# Side-chain substitutions at the interface between an antibody Fv and a streptococcal hemagglutinin

## The target surface and the starting Fv

The surface covered by the binder combined a helical face with a charged, polar edge. The helical residues included Leu77, Thr78, Lys79, Thr80, Glu81, Leu82, Ile84, Arg85 and Gln86. Beside them lay strand and loop residues, among them Lys41, Asp49, Arg51, Glu57, Asn60, Lys64, Ile65 and Ser66. The target was a hemagglutinin from Streptococcus sp. oral taxon 431, and the sequence used may be a single domain of it.

Target sequence: MSEFFKTEFGTKIKSSLKKTSKQQQGQSIYEVVDKGIDGLKKGDQLYLDARHKDHFEVFNKNGKISLVLNLDGSVNLTKTELAIRQGRRLK

The binder was an antibody Fv with a heavy chain (HC) and a light chain (LC), each numbered sequentially from its first residue.

Starting Fv: VH: QVQLQQSGPELVRPGVSVKISCKGSGYTSTYTFDHWVKQSHAKSLEWIGVFHALNSEMNYNQKFKGRATMTVDKSSSTAYMELARLTSEDSAIYYCARVEYDPYDFEFKEYWGQGTSVTVSS VL: DIVLTQSPASLAVSLGQRATISCRASESSIDAEDISHNWFQQKPGQPPKLLISATTNLQSGVPARFIGSGSGTDFSLNIHPVEEDDTAMYFCQQLTLDGETFGGGTKLEIK

The two are predicted to dock like this:
Amino acid sequence: MSEFFKTEFGTKIKSSLKKTSKQQQGQSIYEVVDKGIDGLKKGDQLYLDARHKDHFEVFNKNGKISLVLNLDGSVNLTKTELAIRQGRRLK
Amino acid sequence: QVQLQQSGPELVRPGVSVKISCKGSGYTSTYTFDHWVKQSHAKSLEWIGVFHALNSEMNYNQKFKGRATMTVDKSSSTAYMELARLTSEDSAIYYCARVEYDPYDFEFKEYWGQGTSVTVSS
Amino acid sequence: DIVLTQSPASLAVSLGQRATISCRASESSIDAEDISHNWFQQKPGQPPKLLISATTNLQSGVPARFIGSGSGTDFSLNIHPVEEDDTAMYFCQQLTLDGETFGGGTKLEIK
Repeated sequence: MSEFFKTEFGTKIKSSLKKTSKQQQGQSIYEVVDKGIDGLKKGDQLYLDARHKDHFEVFNKNGKISLVLNLDGSVNLTKTELAIRQGRRLK
Repeated sequence: QVQLQQSGPELVRPGVSVKISCKGSGYTSTYTFDHWVKQSHAKSLEWIGVFHALNSEMNYNQKFKGRATMTVDKSSSTAYMELARLTSEDSAIYYCARVEYDPYDFEFKEYWGQGTSVTVSS
Repeated sequence: DIVLTQSPASLAVSLGQRATISCRASESSIDAEDISHNWFQQKPGQPPKLLISATTNLQSGVPARFIGSGSGTDFSLNIHPVEEDDTAMYFCQQLTLDGETFGGGTKLEIK
């Protein structure tokens, strides 16, 4: 996450994220605290993919999959459809 | 409750194009993925591509890239697939299939149109 | 690209018995997160209907006697007990990062 926050997109959205004490797959879960991230809602939760660290898994406040976000802030719609069909949940 | 209504049968000559329509109830869900699928006489199914309604991104099966064109008219709630340079190998039933999802409202739904028969005759 | 090979091409099963349909994928190197293995039923004159997504996830309104399983390259659909209404074509399908691929289909008949 520290390297991500140095990127153009990461710098832009850093103030919209709050690091929580929770983890998923060894990755810290961040909470969206305002409307400063396009396509995400306040209360959404996300973590950086542990395997390749090349996308975010984004969940709604109830832990249900919402979308997969690329590191540049664009929605990865193919991975999003896969995540939807898999019924992914945050634990 | 949401049904996809496809356009009627097509009888066409080799070398022309066909444009198939697929009308639903609208694009009101957070995510709508409109897939197109060919079913040949051998009953085999081939994926043509997907249109992602959120941002109009598309992914095509390489086999159909350059011949198939997917579009959506949100004001008429209609998806289209146009297939160019038809041959007898293109004679098939063509389906639209829609996946809808809203993380705050419902589990994902997948439903299919009734199919459009295309016959390419010499 | 992934090729899905279904077996058998057709089978006849006595009412109340078990039907097993197998689907083998040509590749196993794709991350499990990047695959959704699905099963469809198609009755004569109808479009395909999704039964199972992501190997095991039963779709709403589909009877619990439809059971999906598998991992890697080997997947199966089990129907037990088989009922008269189960006469149909069955297709496996995978959604991957490159799109979708379908198996060749299996015809199930109740004898």

No binding was measured for any design; the structures and the effects described here were all computed by a structure prediction model.

In the starting model, HC Tyr31 and Phe33 lay against the target's Leu77 and Ile84, while CDR-H3 reached toward Lys41, Asn60 and Ile65. The light chain covered Arg51 and the stretch from Lys79 to Arg88. Each mutant below was compared with the incumbent, the best-ranked design at that point.

## CDR-L1 beside the target's acidic strands

The first mutant carried LC Glu33→Arg, in CDR-L1. Glu33 sat near the target's Asp49 and Glu57, both of like charge, and its backbone hydrogen-bonded to Gln86 and Arg88. The mutant ranked better than the starting Fv and became the incumbent. Arg33 kept both backbone hydrogen bonds and packed on the target's Arg51, although that placed two positive charges close together. Elsewhere, LC Asp34 gained a salt bridge with Arg51. Relief of the repulsion between Glu33 and the two target acids probably contributed.

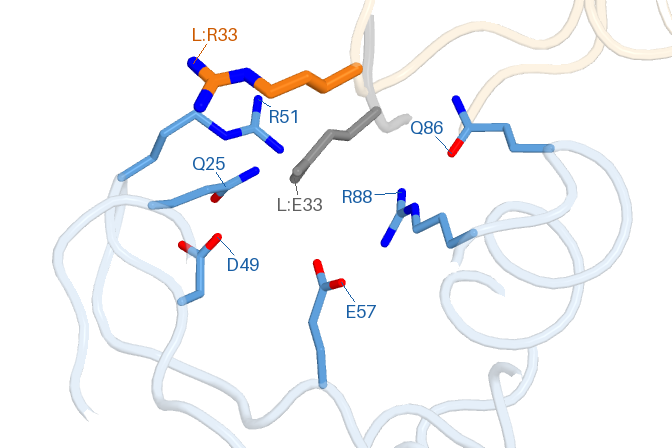
LC Glu33→Arg, with the old side chain in gray, the new one in orange, and target residues including Asp49, Arg51 and Glu57 in blue. In every panel, a dashed line is a polar contact in that particular model; a bond that most other predictions lack is treated as absent in the text.

## HC Tyr31, CDR-H2 and the CDR-L1 tip

The next mutant combined HC Tyr31→Val/LC Asp31→Glu/LC Asp34→Asn. In the incumbent, HC Tyr31 packed on the target's Leu77, Thr80 and Ile84, and its side chain hydrogen-bonded to the backbone of Ser66. LC Asp31 and Asp34 each formed a salt bridge with Arg51. Computed binding went down, and the incumbent stood. Val31 packed only on Ile84, and Asn34 had just slight contact with Leu82 and Gln86. Glu31 held the Arg51 salt bridge and added a hydrogen bond to the target's His52. The smaller side chain at HC 31 and the lost charge at LC 34 were both plausible costs, but the mutant could not separate them.

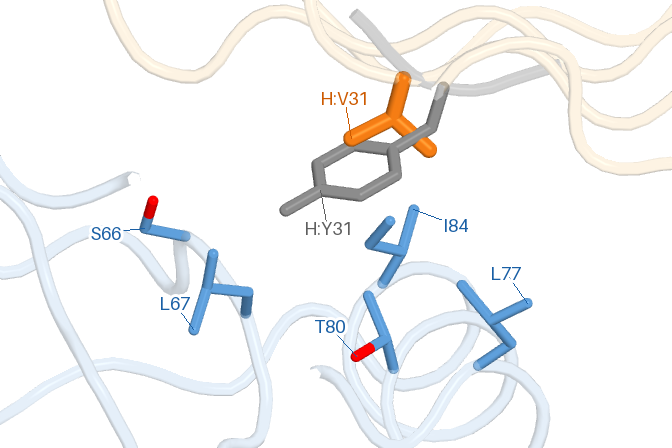
HC Tyr31→Val, shown with target residues Ser66, Leu67, Leu77, Thr80 and Ile84.

HC Glu57→Gln was tested alone in CDR-H2, where Glu57 only grazed the target's Leu77 and Thr78. The mutant ranked level with the incumbent, which was retained. Gln57 packed on Leu77, but removing the charge made no discernible difference, perhaps because Glu57 had no charged partner to lose.

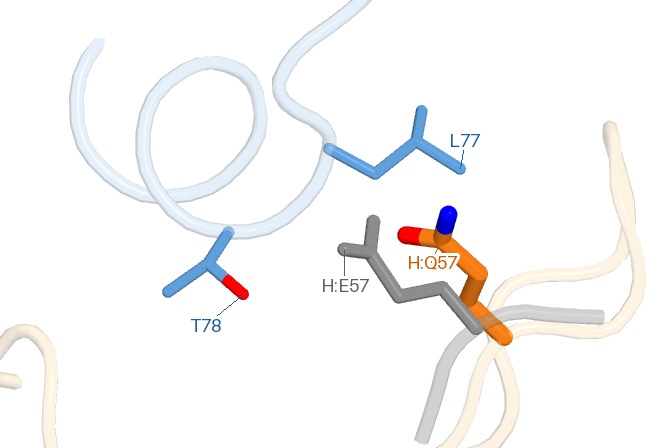
HC Glu57→Gln, shown with target residues Leu77 and Thr78.

LC Asp34→Leu was also a single substitution, replacing the acid that paired with the target's Arg51. It was predicted to diminish binding, so the incumbent did not change. Leu34 made only slight contact with Leu82, while LC Arg33 stopped packing on Arg51 and formed salt bridges with Asp49 and Glu57. With one salt bridge lost and two gained, the contacts did not settle why this mutant fell behind.

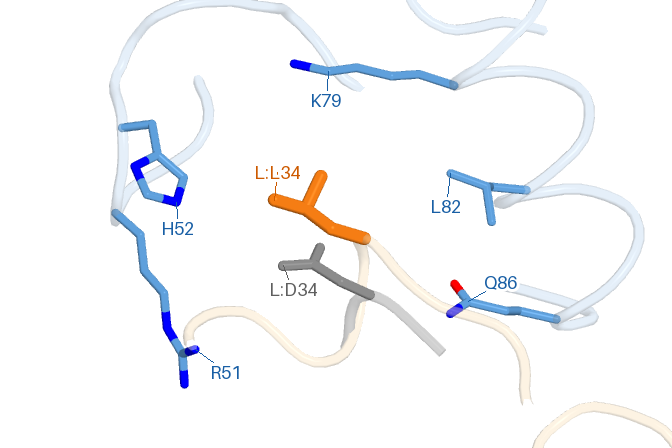
LC Asp34→Leu, shown with target residues Arg51, His52, Lys79, Leu82 and Gln86.

Another mutant joined HC Tyr31→His/LC Arg33→Gly/LC Glu100→Asp. Tyr31 and Arg33 had the contacts already described; LC Glu100, in CDR-L3, formed a salt bridge with the target's Arg85 while lying near the like-charged Glu81. The mutant ranked far worse and was not carried forward. The modelled pose shifted. His31 packed only on Leu77, Gly33 had no steady target contact, and Asp100 preserved the salt bridge with Arg85. Losing both the large tyrosine and the arginine side chain may have weakened the interface, but their separate effects remained unknown.

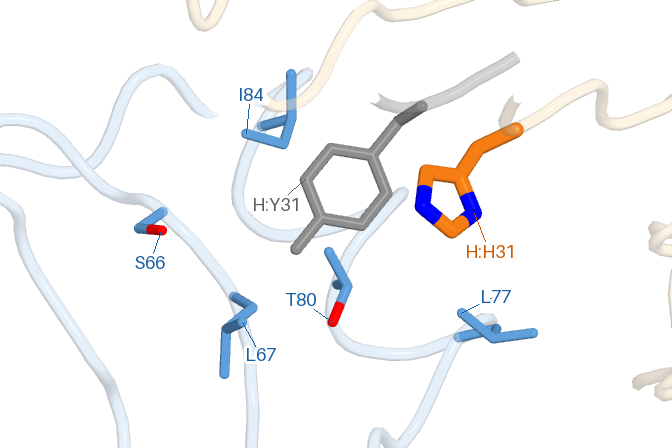
HC Tyr31→His, shown with target residues Ser66, Leu67, Leu77, Thr80 and Ile84.

## The heavy-chain contacts with Ile84 and Arg85

HC Phe108→Glu placed an acid in CDR-H3 where the phenylalanine had packed on the target's Ile84 and Arg85. Computed binding was about the same, and the incumbent was kept. Glu108 still packed on Ile84 and formed a salt bridge with Arg85. That charge pairing may have offset the loss of the aromatic ring, as well as the loss of HC Tyr31's hydrogen bond to the Ser66 backbone.

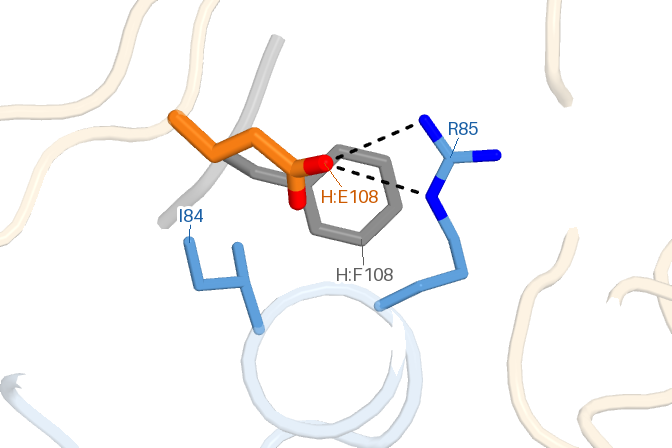
HC Phe108→Glu, shown with target residues Ile84 and Arg85.

HC Tyr31→Gln/HC Val99→Gln/LC Asp34→Gln changed three contacts together: Tyr31 on the helical face and Ser66, Val99 packing on the target's Arg85, and LC Asp34 paired with Arg51. This mutant ranked worse, leaving the incumbent in place. Gln31 packed only on Ile84, Gln99 hydrogen-bonded to Arg85, and LC Gln34 had slight contact with His52, Leu82 and Gln86. LC Arg33 gained salt bridges with Asp49 and Glu57, evidently not enough to compensate. Reduced packing at HC 31 was one possible cause, though not an isolated one.

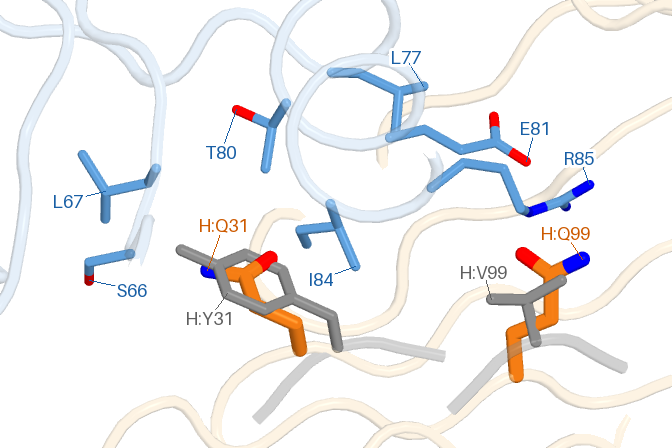
HC Tyr31→Gln and HC Val99→Gln, shown with target residues including Ser66, Leu77, Glu81, Ile84 and Arg85.

## HC Tyr31 with the light-chain loops

HC Tyr31→Asp/LC Ile35→Ser/LC Leu97→Thr was the next combination. Tyr31 made the contacts given above, LC Ile35 hydrogen-bonded through its backbone to the target's Gln86, and LC Leu97 packed on Thr78, Lys79 and Leu82. Computed binding went down again, and the incumbent stayed. Asp31 only skimmed Ser66 and Ile84, and Thr97 touched its three former partners lightly. Ser35 retained the backbone hydrogen bond. Two smaller, more polar side chains had replaced packing residues, a likely but unseparated penalty.

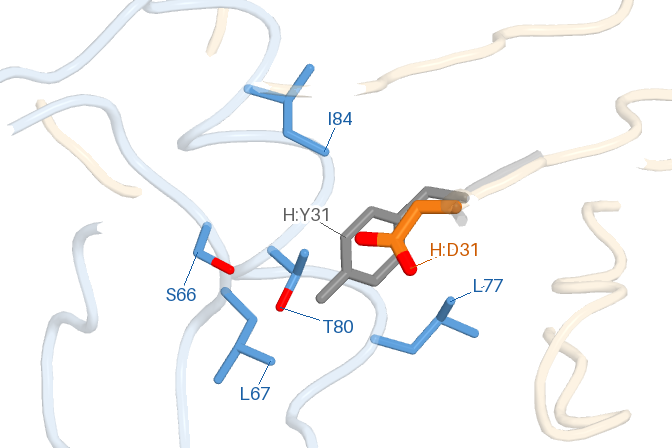
HC Tyr31→Asp, shown with target residues Ser66, Leu67, Leu77, Thr80 and Ile84.

A further mutant carried HC Tyr104→Leu/LC Ala54→Val/LC Leu95→Thr. HC Tyr104 packed on the target's Lys41, LC Ala54 on Gln86, and LC Leu95 on Leu82 and Arg85. The result ranked far worse, and the incumbent was unchanged. Leu104 made only faint contact with Asn60, whereas Val54 and Thr95 packed on the same residues as before. Elsewhere, HC His52 lost its hydrogen bond to the target's Glu81. These modest changes did not account for so large a drop.

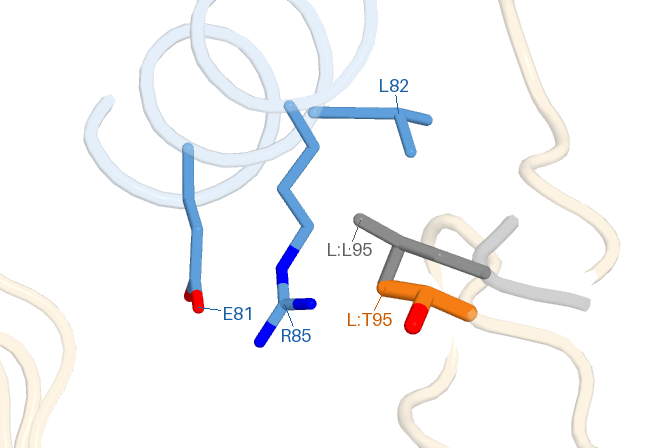
LC Leu95→Thr, shown with target residues Glu81, Leu82 and Arg85.

## CDR-H3 around Lys41 and Lys64, and CDR-L1 on the helix

HC Tyr104→Asp, made alone, replaced the aromatic residue packed on the target's Lys41 with a smaller acid. It ranked about the same, so the incumbent remained. Asp104 formed a salt bridge with Lys41, an opposite-charge contact that may have made up for the lost packing.

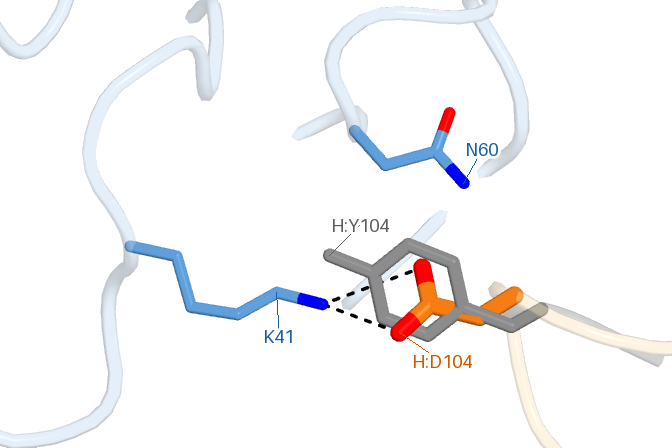
HC Tyr104→Asp, shown with target residues Lys41 and Asn60.

HC Tyr101→Gln/HC Phe106→Leu/LC Ile35→Leu followed. Tyr101 packed on the target's Ile65 and Ile84, and its side chain hydrogen-bonded to the Ile65 backbone; Phe106 packed on Lys64; LC Ile35 made its backbone hydrogen bond to Gln86. No clear change in rank resulted, and the incumbent was retained. Gln101 kept the hydrogen bond and the Ile84 contact. Leu106 packed on Asn60, Lys64 and Ser66, while LC Leu35 packed on Gln86 without the backbone hydrogen bond. Contacts preserved or replaced in this way may have balanced the losses.

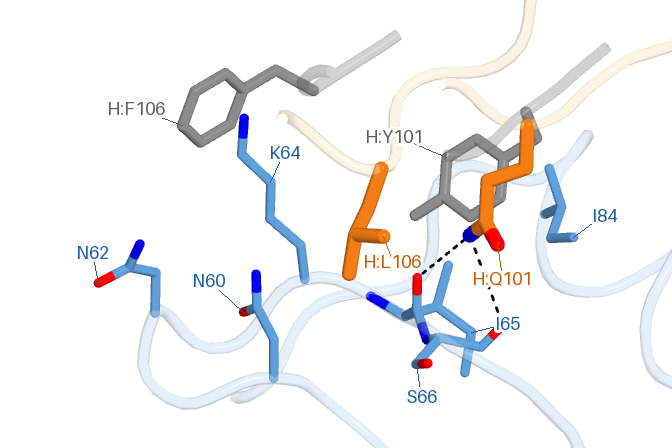
HC Tyr101→Gln and HC Phe106→Leu, shown with target residues including Asn60, Lys64, Ile65, Ser66 and Ile84.

LC Asp34→Ile returned to the acid paired with the target's Arg51. This mutant ranked on a par with the incumbent, which was not replaced. Ile34 had slight contact with Leu82, Gln86 and Arg88, and the salt bridge was gone. Leucine at this position had lost the same salt bridge yet ranked worse, so that loss alone could not explain both results.

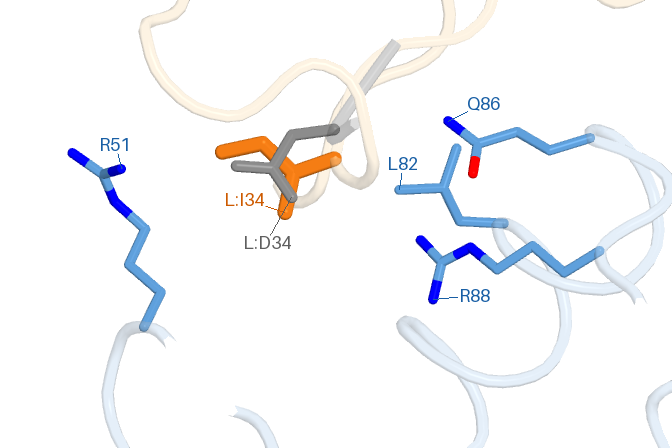
LC Asp34→Ile, shown with target residues Arg51, Leu82, Gln86 and Arg88.

HC Glu107→Asp shortened an acidic side chain that lay only loosely near the target's Lys64. Computed binding held steady, and the incumbent was kept. Asp107 formed a salt bridge with Lys64, but this added contact brought no visible gain; the contacts gave no reason why.

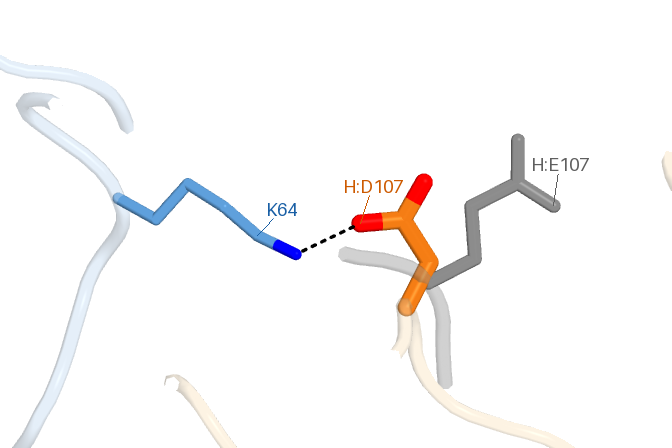
HC Glu107→Asp, shown with target residue Lys64.

HC Tyr104→Glu/HC Phe106→Gly/LC Ser36→Val altered both chains. Tyr104 packed on the target's Lys41 and Phe106 on Lys64, while the LC Ser36 side chain hydrogen-bonded to the backbone of Arg85. The combination was predicted to boost binding and became the new incumbent. Glu104 formed a salt bridge with Lys41, Gly106 made a backbone hydrogen bond to Arg89, and LC Val36 packed on Leu82, Arg85 and Gln86. LC Arg33 also gained salt bridges with Asp49 and Glu57. Added nonpolar contact at LC 36 may have helped, but no substitution could be credited alone. Aspartate at HC 104 had already made the Lys41 salt bridge without improving the rank.

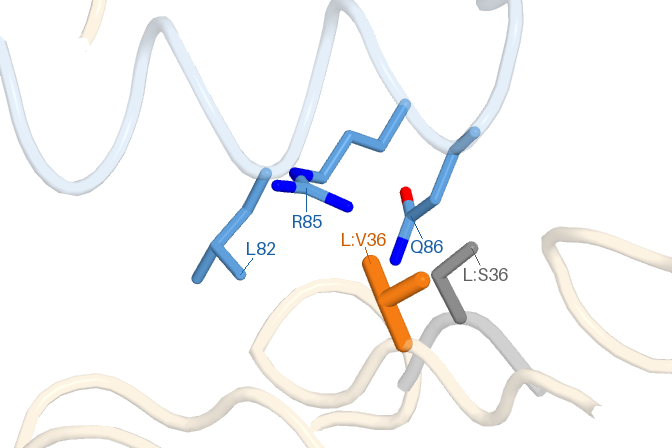
LC Ser36→Val, shown with target residues Leu82, Arg85 and Gln86.

## CDR-H2 over Leu77

HC His52→Phe was made on this new incumbent, in which His52 packed on the target's Leu77. The mutant ranked about the same and was not carried forward. Phe52 still packed on Leu77. Around it, HC Tyr31 gained contacts with Ser66 and Leu67 but no longer packed on Leu77 or Thr80. Two aromatic side chains filling the same role may explain the small effect.

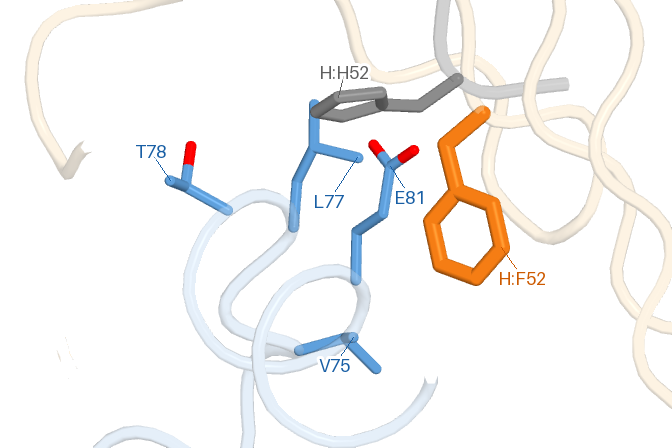
HC His52→Phe, shown with target residues Val75, Leu77, Thr78 and Glu81.

## The best-ranked Fv

The overall best design carried LC Glu33→Arg and LC Ser36→Val with HC Tyr104→Glu and HC Phe106→Gly. It ranked better than the starting Fv, and its interface was modelled with confidence.

Best-ranked Fv: VH: QVQLQQSGPELVRPGVSVKISCKGSGYTSTYTFDHWVKQSHAKSLEWIGVFHALNSEMNYNQKFKGRATMTVDKSSSTAYMELARLTSEDSAIYYCARVEYDPEDGEFKEYWGQGTSVTVSS VL: DIVLTQSPASLAVSLGQRATISCRASESSIDARDIVHNWFQQKPGQPPKLLISATTNLQSGVPARFIGSGSGTDFSLNIHPVEEDDTAMYFCQQLTLDGETFGGGTKLEIK

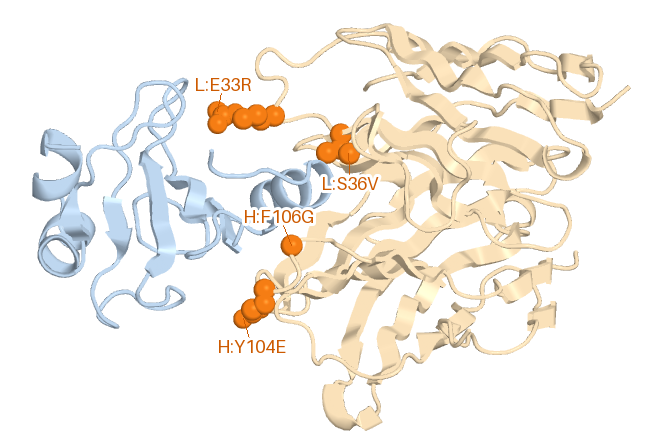
The whole final complex, with the target in pale blue, the binder in pale orange, and side chains that differ from the start as orange spheres.

## What this target wants from a binder

The predictions favored a large aromatic at HC 31, over the target's Leu77, Thr80 and Ile84. Valine, histidine, glutamine and aspartate there all appeared in mutants that ranked worse, though always beside other substitutions. HC 52 accepted histidine or phenylalanine against Leu77.

At LC 33, arginine suited the acidic Asp49 and Glu57 better than glutamate, the clearest single-substitution gain. Glycine there occurred only in a much worse combination. Valine at LC 36, packed on the helix, belonged to the improved combination, so its own share was unproven.

Near Lys41, HC 104 tolerated tyrosine or aspartate, and glutamate featured in the best design; leucine appeared only in a poor combination. Opposite Arg85, HC 108 worked equally well as phenylalanine or glutamate. HC 106 allowed some freedom, with leucine in a neutral mutant and glycine in the improved one.

The predictions advised against placing an acid at LC 33 or shrinking HC 31. Leucine at LC 34 was also unfavorable, although isoleucine was tolerated. An extra salt bridge was no guarantee of a better rank: those gained at HC 104 and HC 107 by single substitutions left it about the same.